# Substitutions in a nanobody directed at an ABM domain-containing protein

The target is an ABM domain-containing protein from Candidatus Bathyarchaeota archaeon.

Target sequence: MFIVVYHYKVPPEKAREYVLLERRAMEICLEHGCLGIELYRDAEDPSHWMEIERFRDEEHYLKVREAVEGDERMKRLYEEFANLIDVERCEAEKRIYLRML

Starting nanobody, numbered sequentially rather than by an antibody scheme: QVQLQESGGGLVQAGGSLRLSCAASGQTSRIGVMGWFRQAPGKEREFVALIVLGVGFTYYADSVQGRFTISRDNAETTVYLQMNSLKPEDTAVYYCAANDDASRPLLLNFDYWGQGTQVTVSS

All structures and effects of substitutions described here are computed predictions, not measurements.

## G54D + P105R

Each mutant is compared with its parent, the best design so far, which here is the starting nanobody. Binder G54, in CDR2, grazes target E69 and G70, while P105, in CDR3, has no consistent partner.

In simulations of the complex, this mutant is predicted to bind far less favorably than the parent. No reliable binding arrangement emerges. Aspartate may be repelled by target E69, or losing proline may loosen CDR3, but the two effects cannot be separated.

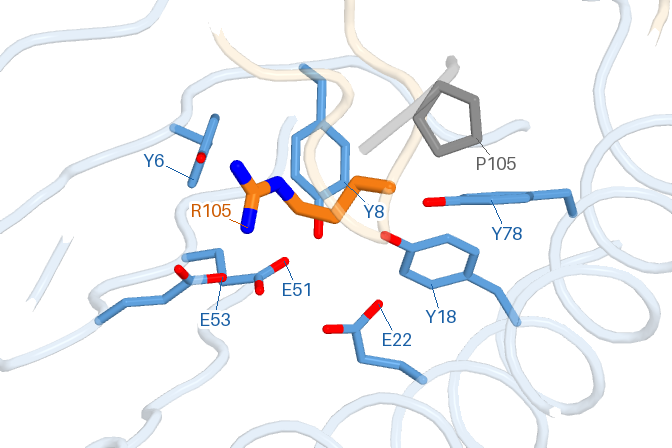
P105R laid onto the parent's pose, with the old side chain gray, the new one orange, and target residues including Y6, Y8, E22 and E51 blue. These views use one predicted model apiece and draw its polar contacts as dashes; the discussion ignores those that don't recur across predictions.

## V52P + F57M

Binder V52 and F57, both in CDR2, rest against Y78 on a target helix, and F57 also meets target E79.

Predicted affinity decreases sharply relative to the parent, and the nanobody cannot be placed with confidence. Proline may distort the loop backbone, and methionine lacks the flat ring that lay against the helix.

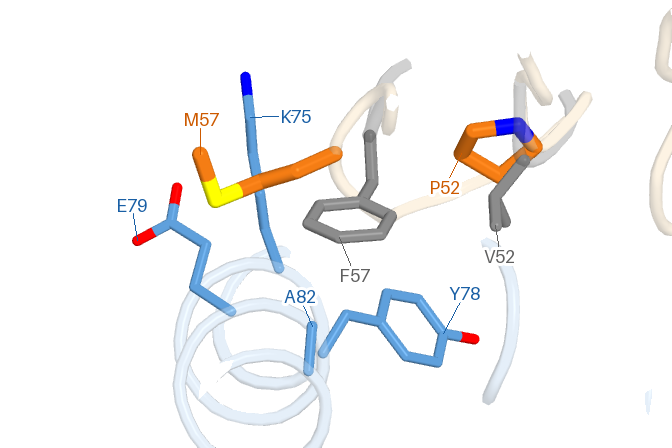
V52P and F57M laid onto the parent's pose, with target K75, Y78, E79 and A82.

## G54R + D100E

Binder G54 lies at the edge of target E69 and G70. In CDR3, D100 makes a salt bridge and a backbone hydrogen bond with target R65.

With both substitutions in place, the binder is predicted to outperform the parent, and it becomes the new parent. R54 lies along target E66, E69 and G70, forming salt bridges with both glutamates, whereas E100 only brushes target R65 and E69. Matching an acidic patch with a positive charge is a plausible source of the gain, although neither substitution is tested alone.

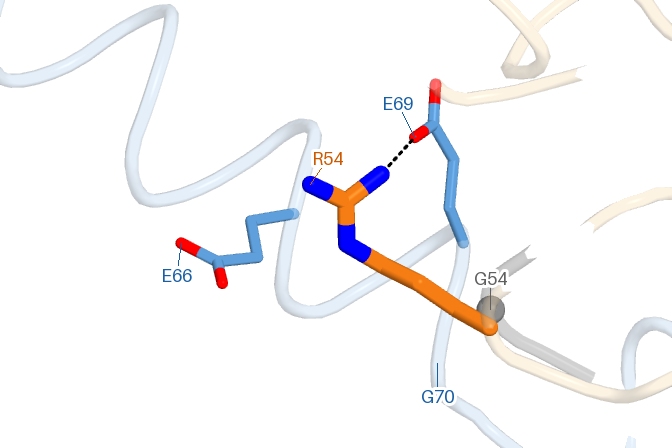
G54R with target E66, E69 and G70.

## L50A + V55Y + Y59D

These positions all belong to CDR2. Binder L50 lightly touches target V87, V55 sits against target G70, K75 and Y78, and Y59 covers target A82 and V87.

Modelled recognition of the target is much poorer than in the parent, with no dependable pose. Tyrosine may be too bulky at position 55, and aspartate at 59 would bring a charge to a nonpolar patch.

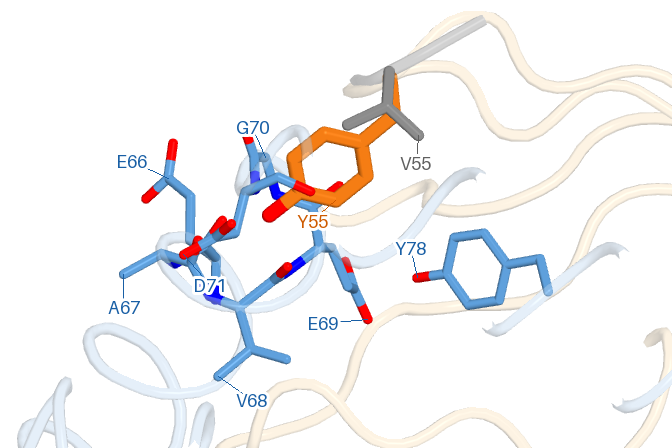
V55Y laid onto the parent's pose, with target E66 through D71 and Y78.

## L107R

Binder L107, in CDR3, rests on target A92.

The mutant is expected to bind about as well as the parent, and leucine stays. R107 retains the A92 contact, reaches target Y6, hydrogen-bonds to Y8 and Y18, and forms salt bridges with E22 and E51. The cost of stripping water from these charged groups may cancel what the new bonds offer.

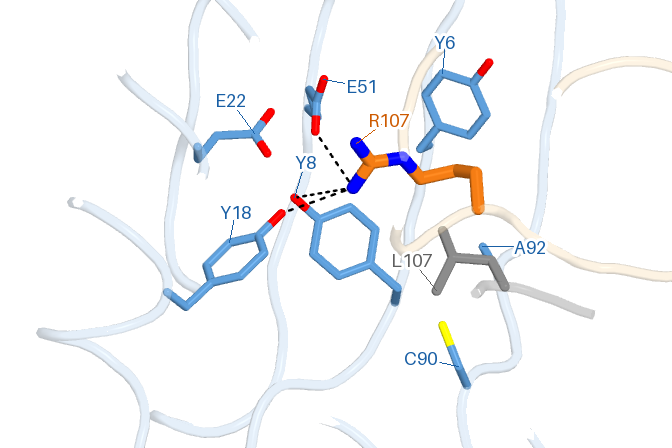
L107R with target Y6, Y8, Y18, E22, E51 and A92.

## L106I

Binder L106, also in CDR3, contacts target A82 and V87.

Computed affinity matches that of the parent, which is retained. I106 lies instead against target Y8, Y18 and C90, apparently exchanging one hydrophobic contact surface for another of similar value.

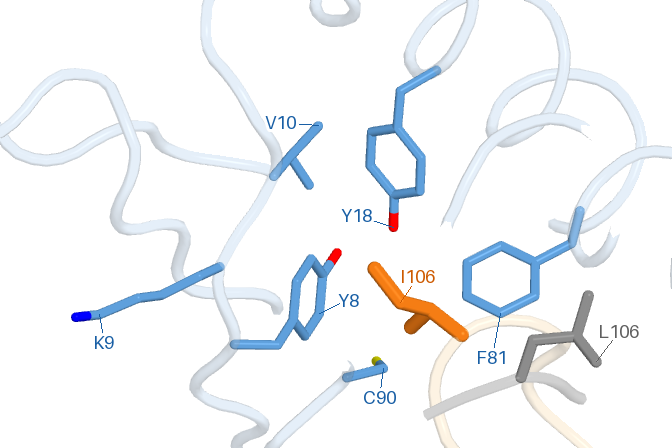
L106I with target Y8, Y18, F81 and C90, the parent laid onto the mutant's pose.

## R54N + L108Y

Binder R54 forms salt bridges with target E66 and E69, while L108, in CDR3, leans on target V87 and E88.

In the simulated complex, the mutant is predicted to bind less favorably than the parent. N54 still meets target E69 and G70 but makes neither salt bridge, and Y108 only skims target Y78 and V87. The result fits a useful role for positive charge at 54, though weaker packing at 108 could also explain it.

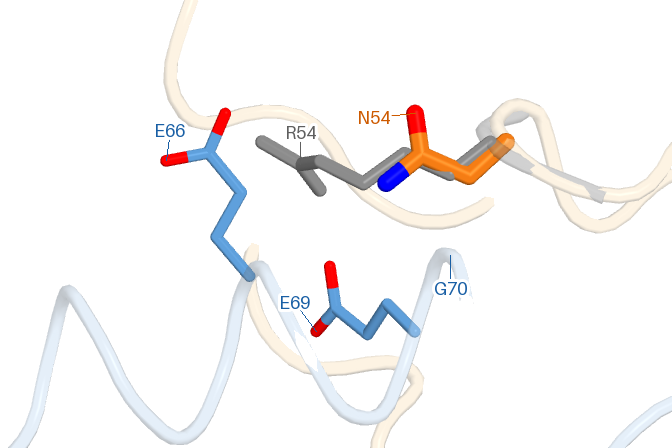
R54N with target E66, E69 and G70.

## G56D + F57W

In CDR2, binder G56 grazes target K75, and F57 lies against target Y78 and E79.

With the parent as reference, predicted affinity falls steeply. The nanobody shifts, leaving D56 without a steady partner and W57 against target D71, E72, M74 and K75. Binder R54 and V55 lose some of their packing. The larger ring may not fit the phenylalanine site, or the loop may resist aspartate in place of glycine.

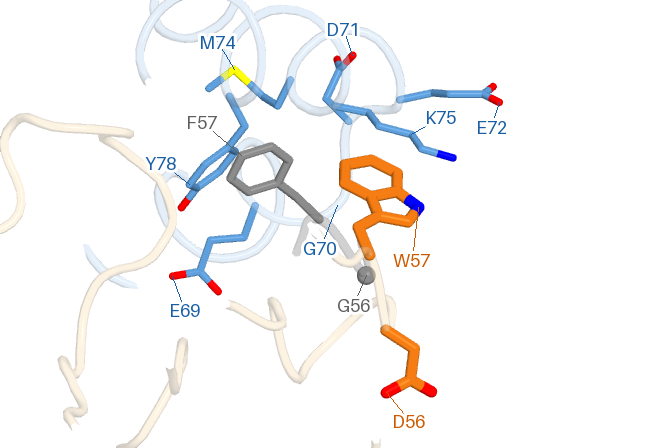
G56D and F57W with target D71, E72, M74, K75 and Y78.

## P105F

In the current parent, binder P105 rests against target Y78 and F81.

With P105F in place, the binder is predicted to outperform the parent, and the substitution is carried forward. The pose shifts, and F105 settles among target Y6, Y8, E51, F81 and A92, while binder R104 moves onto target Y78 and F81. The ring probably fills this aromatic-rich surface more fully, although the rearranged loop may contribute too.

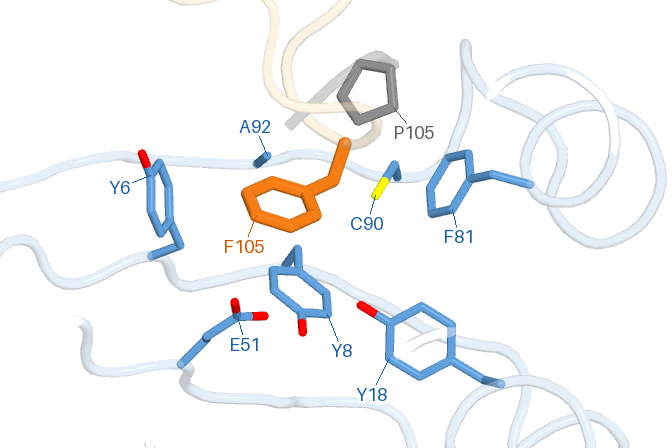
P105F with target Y6, Y8, E51, F81 and A92, the parent laid onto the mutant's pose.

## E100N

In the shifted pose, binder E100 forms a salt bridge with target R65.

Predicted recognition is poorer than in the parent. N100 makes a backbone hydrogen bond with R65, but its neutral amide cannot replace the charge pair. That loss is a likely cause, along with a lost hydrogen bond between binder S103 and target Y6.

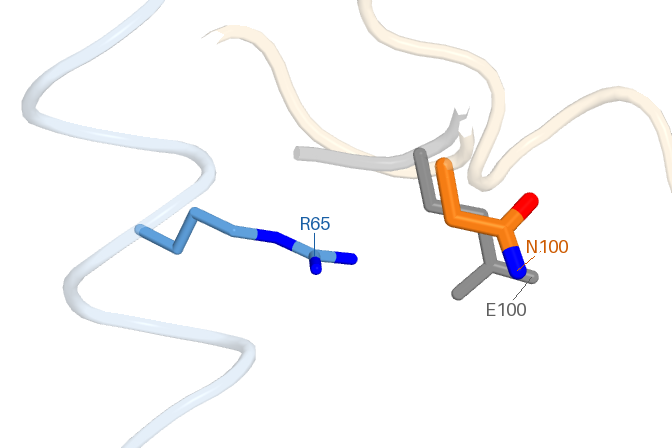
E100N with target R65.

## R104M + F105P + L108G

Binder R104 pairs with target E22 and lies across target Y78 and F81. F105 occupies the site around target Y6, Y8 and F81, and L108 contacts target V87 and E88.

The mutant is expected to bind more avidly than the parent, and it replaces it. M104 nestles among target L21, M74, L77, Y78 and F81. The restored P105 meets target Y8, and G108 hardly reaches target V87.

A flexible, nonpolar methionine suits this hydrophobic pocket and may outweigh the packing surrendered at 105 and 108. Because the three substitutions arrive together, however, none can be given the credit.

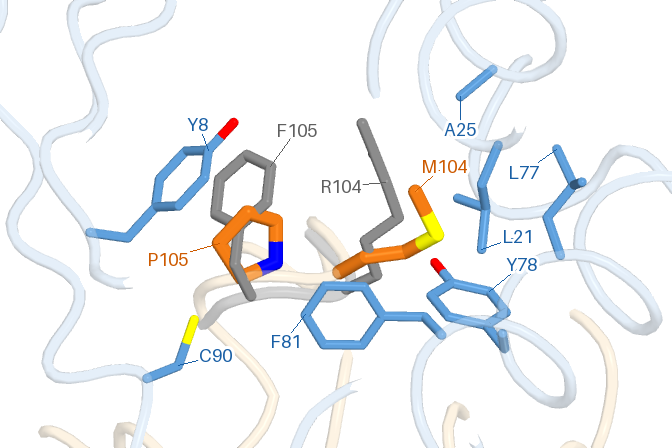
R104M and F105P with target Y8, L21, L77, Y78 and F81.

## G56A + F57L + L106W

Binder G56 brushes target K75, F57 rests on target Y78 and E79, and L106 now contacts target Y6, A92 and K94.

Computed affinity is greatly decreased relative to the parent. A56 has no consistent contact, L57 keeps the partners of phenylalanine, and W106 turns to target F81, I85, V87 and C90. As the pose shifts, binder V52 leaves target Y78, and R54 loses its salt bridge to target E69. Either the bulky tryptophan or the altered CDR2 could drive this displacement.

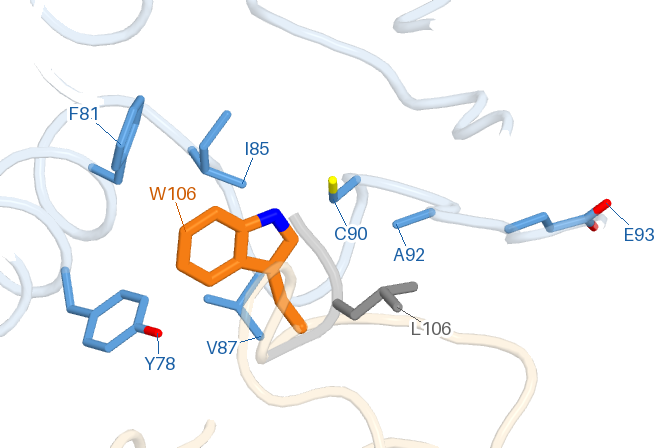
L106W with target F81, I85, V87 and C90.

## V55T + G56A + F57L

These consecutive binder residues face the same part of the target. V55 meets its G70, K75 and Y78, G56 grazes K75, and F57 covers Y78 and E79.

In simulations, the mutant is predicted to bind far less favorably than the parent and adopts no reliable pose. Threonine adds a hydroxyl where valine offered only hydrocarbon. G56A + F57L is shared with the previous mutant, which casts suspicion on that pair without isolating either member.

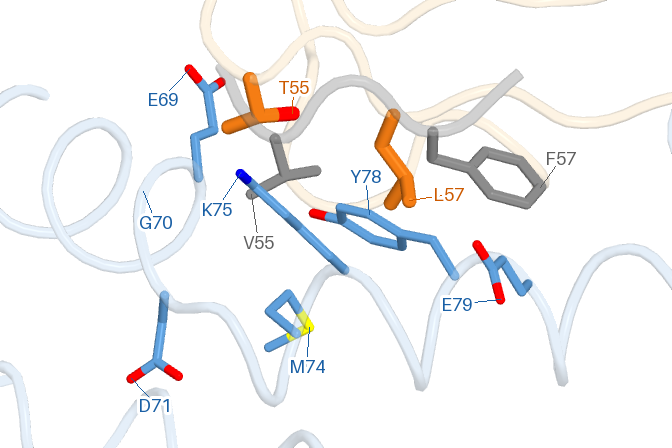
V55T and F57L with target G70, K75, Y78 and E79.

## G56E

Binder G56, in marginal contact with target K75, is now replaced alone.

Predicted affinity is maintained, and the parent is kept. E56 also only grazes K75 and forms no salt bridge. Glycine thus seems dispensable here, which suggests that the earlier losses with G56D and G56A owe more to the accompanying substitutions.

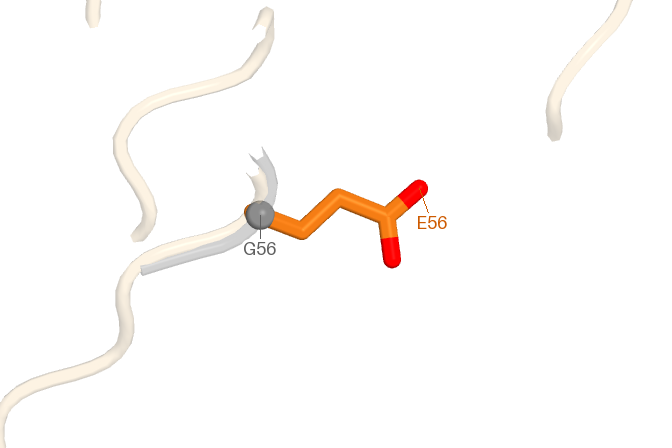
G56E, with no target residue close enough to be drawn.

## R30K

Binder R30, in CDR1, makes only glancing contact with target L62 and R65.

With R30K in place, the binder is predicted to match the parent, so arginine stays. K30 just reaches target R65. Exchanging one positive side chain for another at the rim of the interface probably changes little.

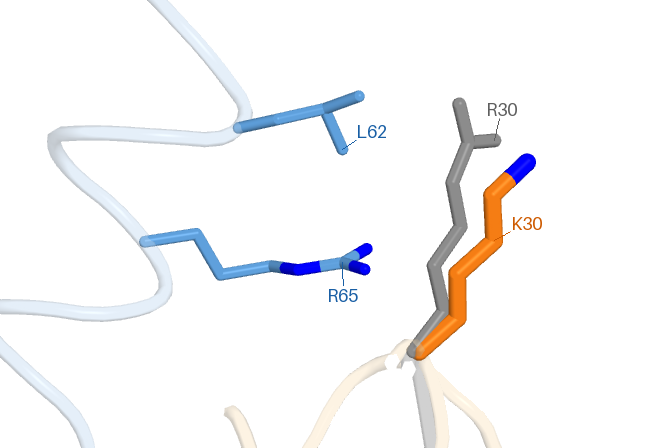
R30K with target L62 and R65.

## F57S

Binder F57 lays its ring against target Y78 and E79.

Modelled recognition is far poorer than in the parent, and no trustworthy pose is found. This single substitution shows that the prediction depends on position 57, presumably because a small polar serine cannot supply the ring's packing surface.

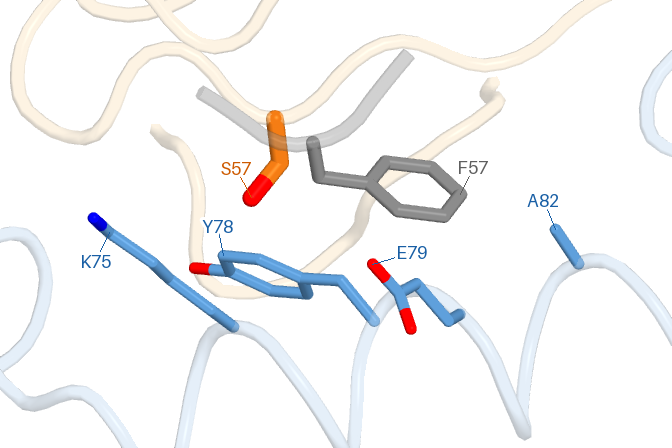
F57S with target K75, Y78, E79 and A82.

## M104K + L107N + N109W

In CDR3, binder M104 fills the hydrophobic pocket, L107 contacts target Y78 and V87, and N109 hydrogen-bonds to the backbone of target A92.

The mutant is expected to bind less avidly than the parent. In a shifted pose, K104 lies against target Y6 and Y8 and forms salt bridges with target E22 and E51. N107 makes backbone hydrogen bonds with target E91 and A92, and W109 rests on target A92 and K94. The new polar bonds apparently fail to repay the lost hydrophobic packing, though each substitution's share is unknown.

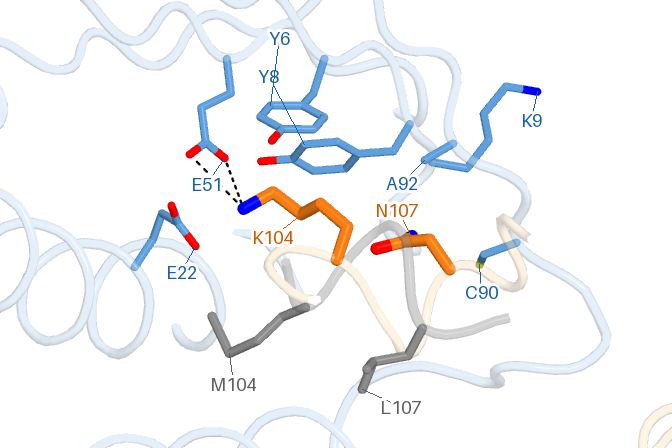
M104K and L107N with target Y6, Y8, E22, E51 and A92.

## F57Y

This substitution adds a hydroxyl to binder F57, whose ring contacts target Y78 and E79.

Computed affinity is much lower than the parent's, and the complex cannot be modelled with confidence, so no contacts explain the loss. The site may lack either room or a hydrogen-bond partner for the hydroxyl.

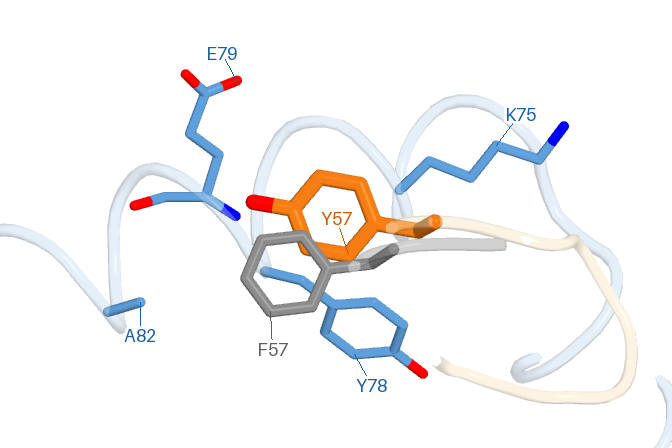
F57Y with target K75, Y78, E79 and A82.

## G54R + D100E + R104M + L108G

The best design overall comes from the R104M + F105P + L108G mutant. With proline restored at 105, it differs from the start by G54R + D100E + R104M + L108G. It is predicted to bind far better than the starting nanobody, and its interface is modelled with confidence.

Final sequence: QVQLQESGGGLVQAGGSLRLSCAASGQTSRIGVMGWFRQAPGKEREFVALIVLRVGFTYYADSVQGRFTISRDNAETTVYLQMNSLKPEDTAVYYCAANEDASMPLLGNFDYWGQGTQVTVSS

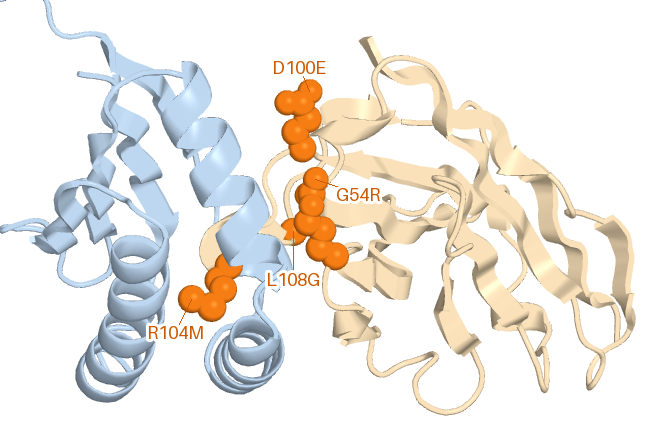
The final complex, with the target pale blue, the binder pale orange, and side chains that differ from the start as orange spheres.

## What the predictions favor against this target

In CDR2, the predictions favor close packing along the target helix that carries Y78, supplied by binder V52, V55, F57 and Y59. The evidence is firmest for phenylalanine at 57, where serine and even tyrosine are each very costly alone. The other three are changed only in combinations. Arginine at 54 appears to suit the acidic patch at target E66 and E69.

In CDR3, the favored design places a nonpolar methionine at 104, in the pocket formed by target L21, M74, L77, Y78 and F81. Glutamate is preferred to asparagine at 100. Position 105 seems to depend on its neighbors: phenylalanine helps beside R104, while the best design combines proline with M104 and G108. Leucines at 106 and 107 add packing, though each tolerates a replacement in an earlier parent.

Polar contacts surround this core. Binder D101 bonds to target Y6, Y61 and K94, A102 to target E69 and Y78, S103 to target Y6, and N109 to target A92, although none is tested individually.

The predictions argue against replacing F57 or reshaping several CDR2 packing residues at once. They show no gain from the new salt bridges to target E22 and E51 made from positions 104 and 107, nor from the single substitutions at peripheral binder positions 30 and 56.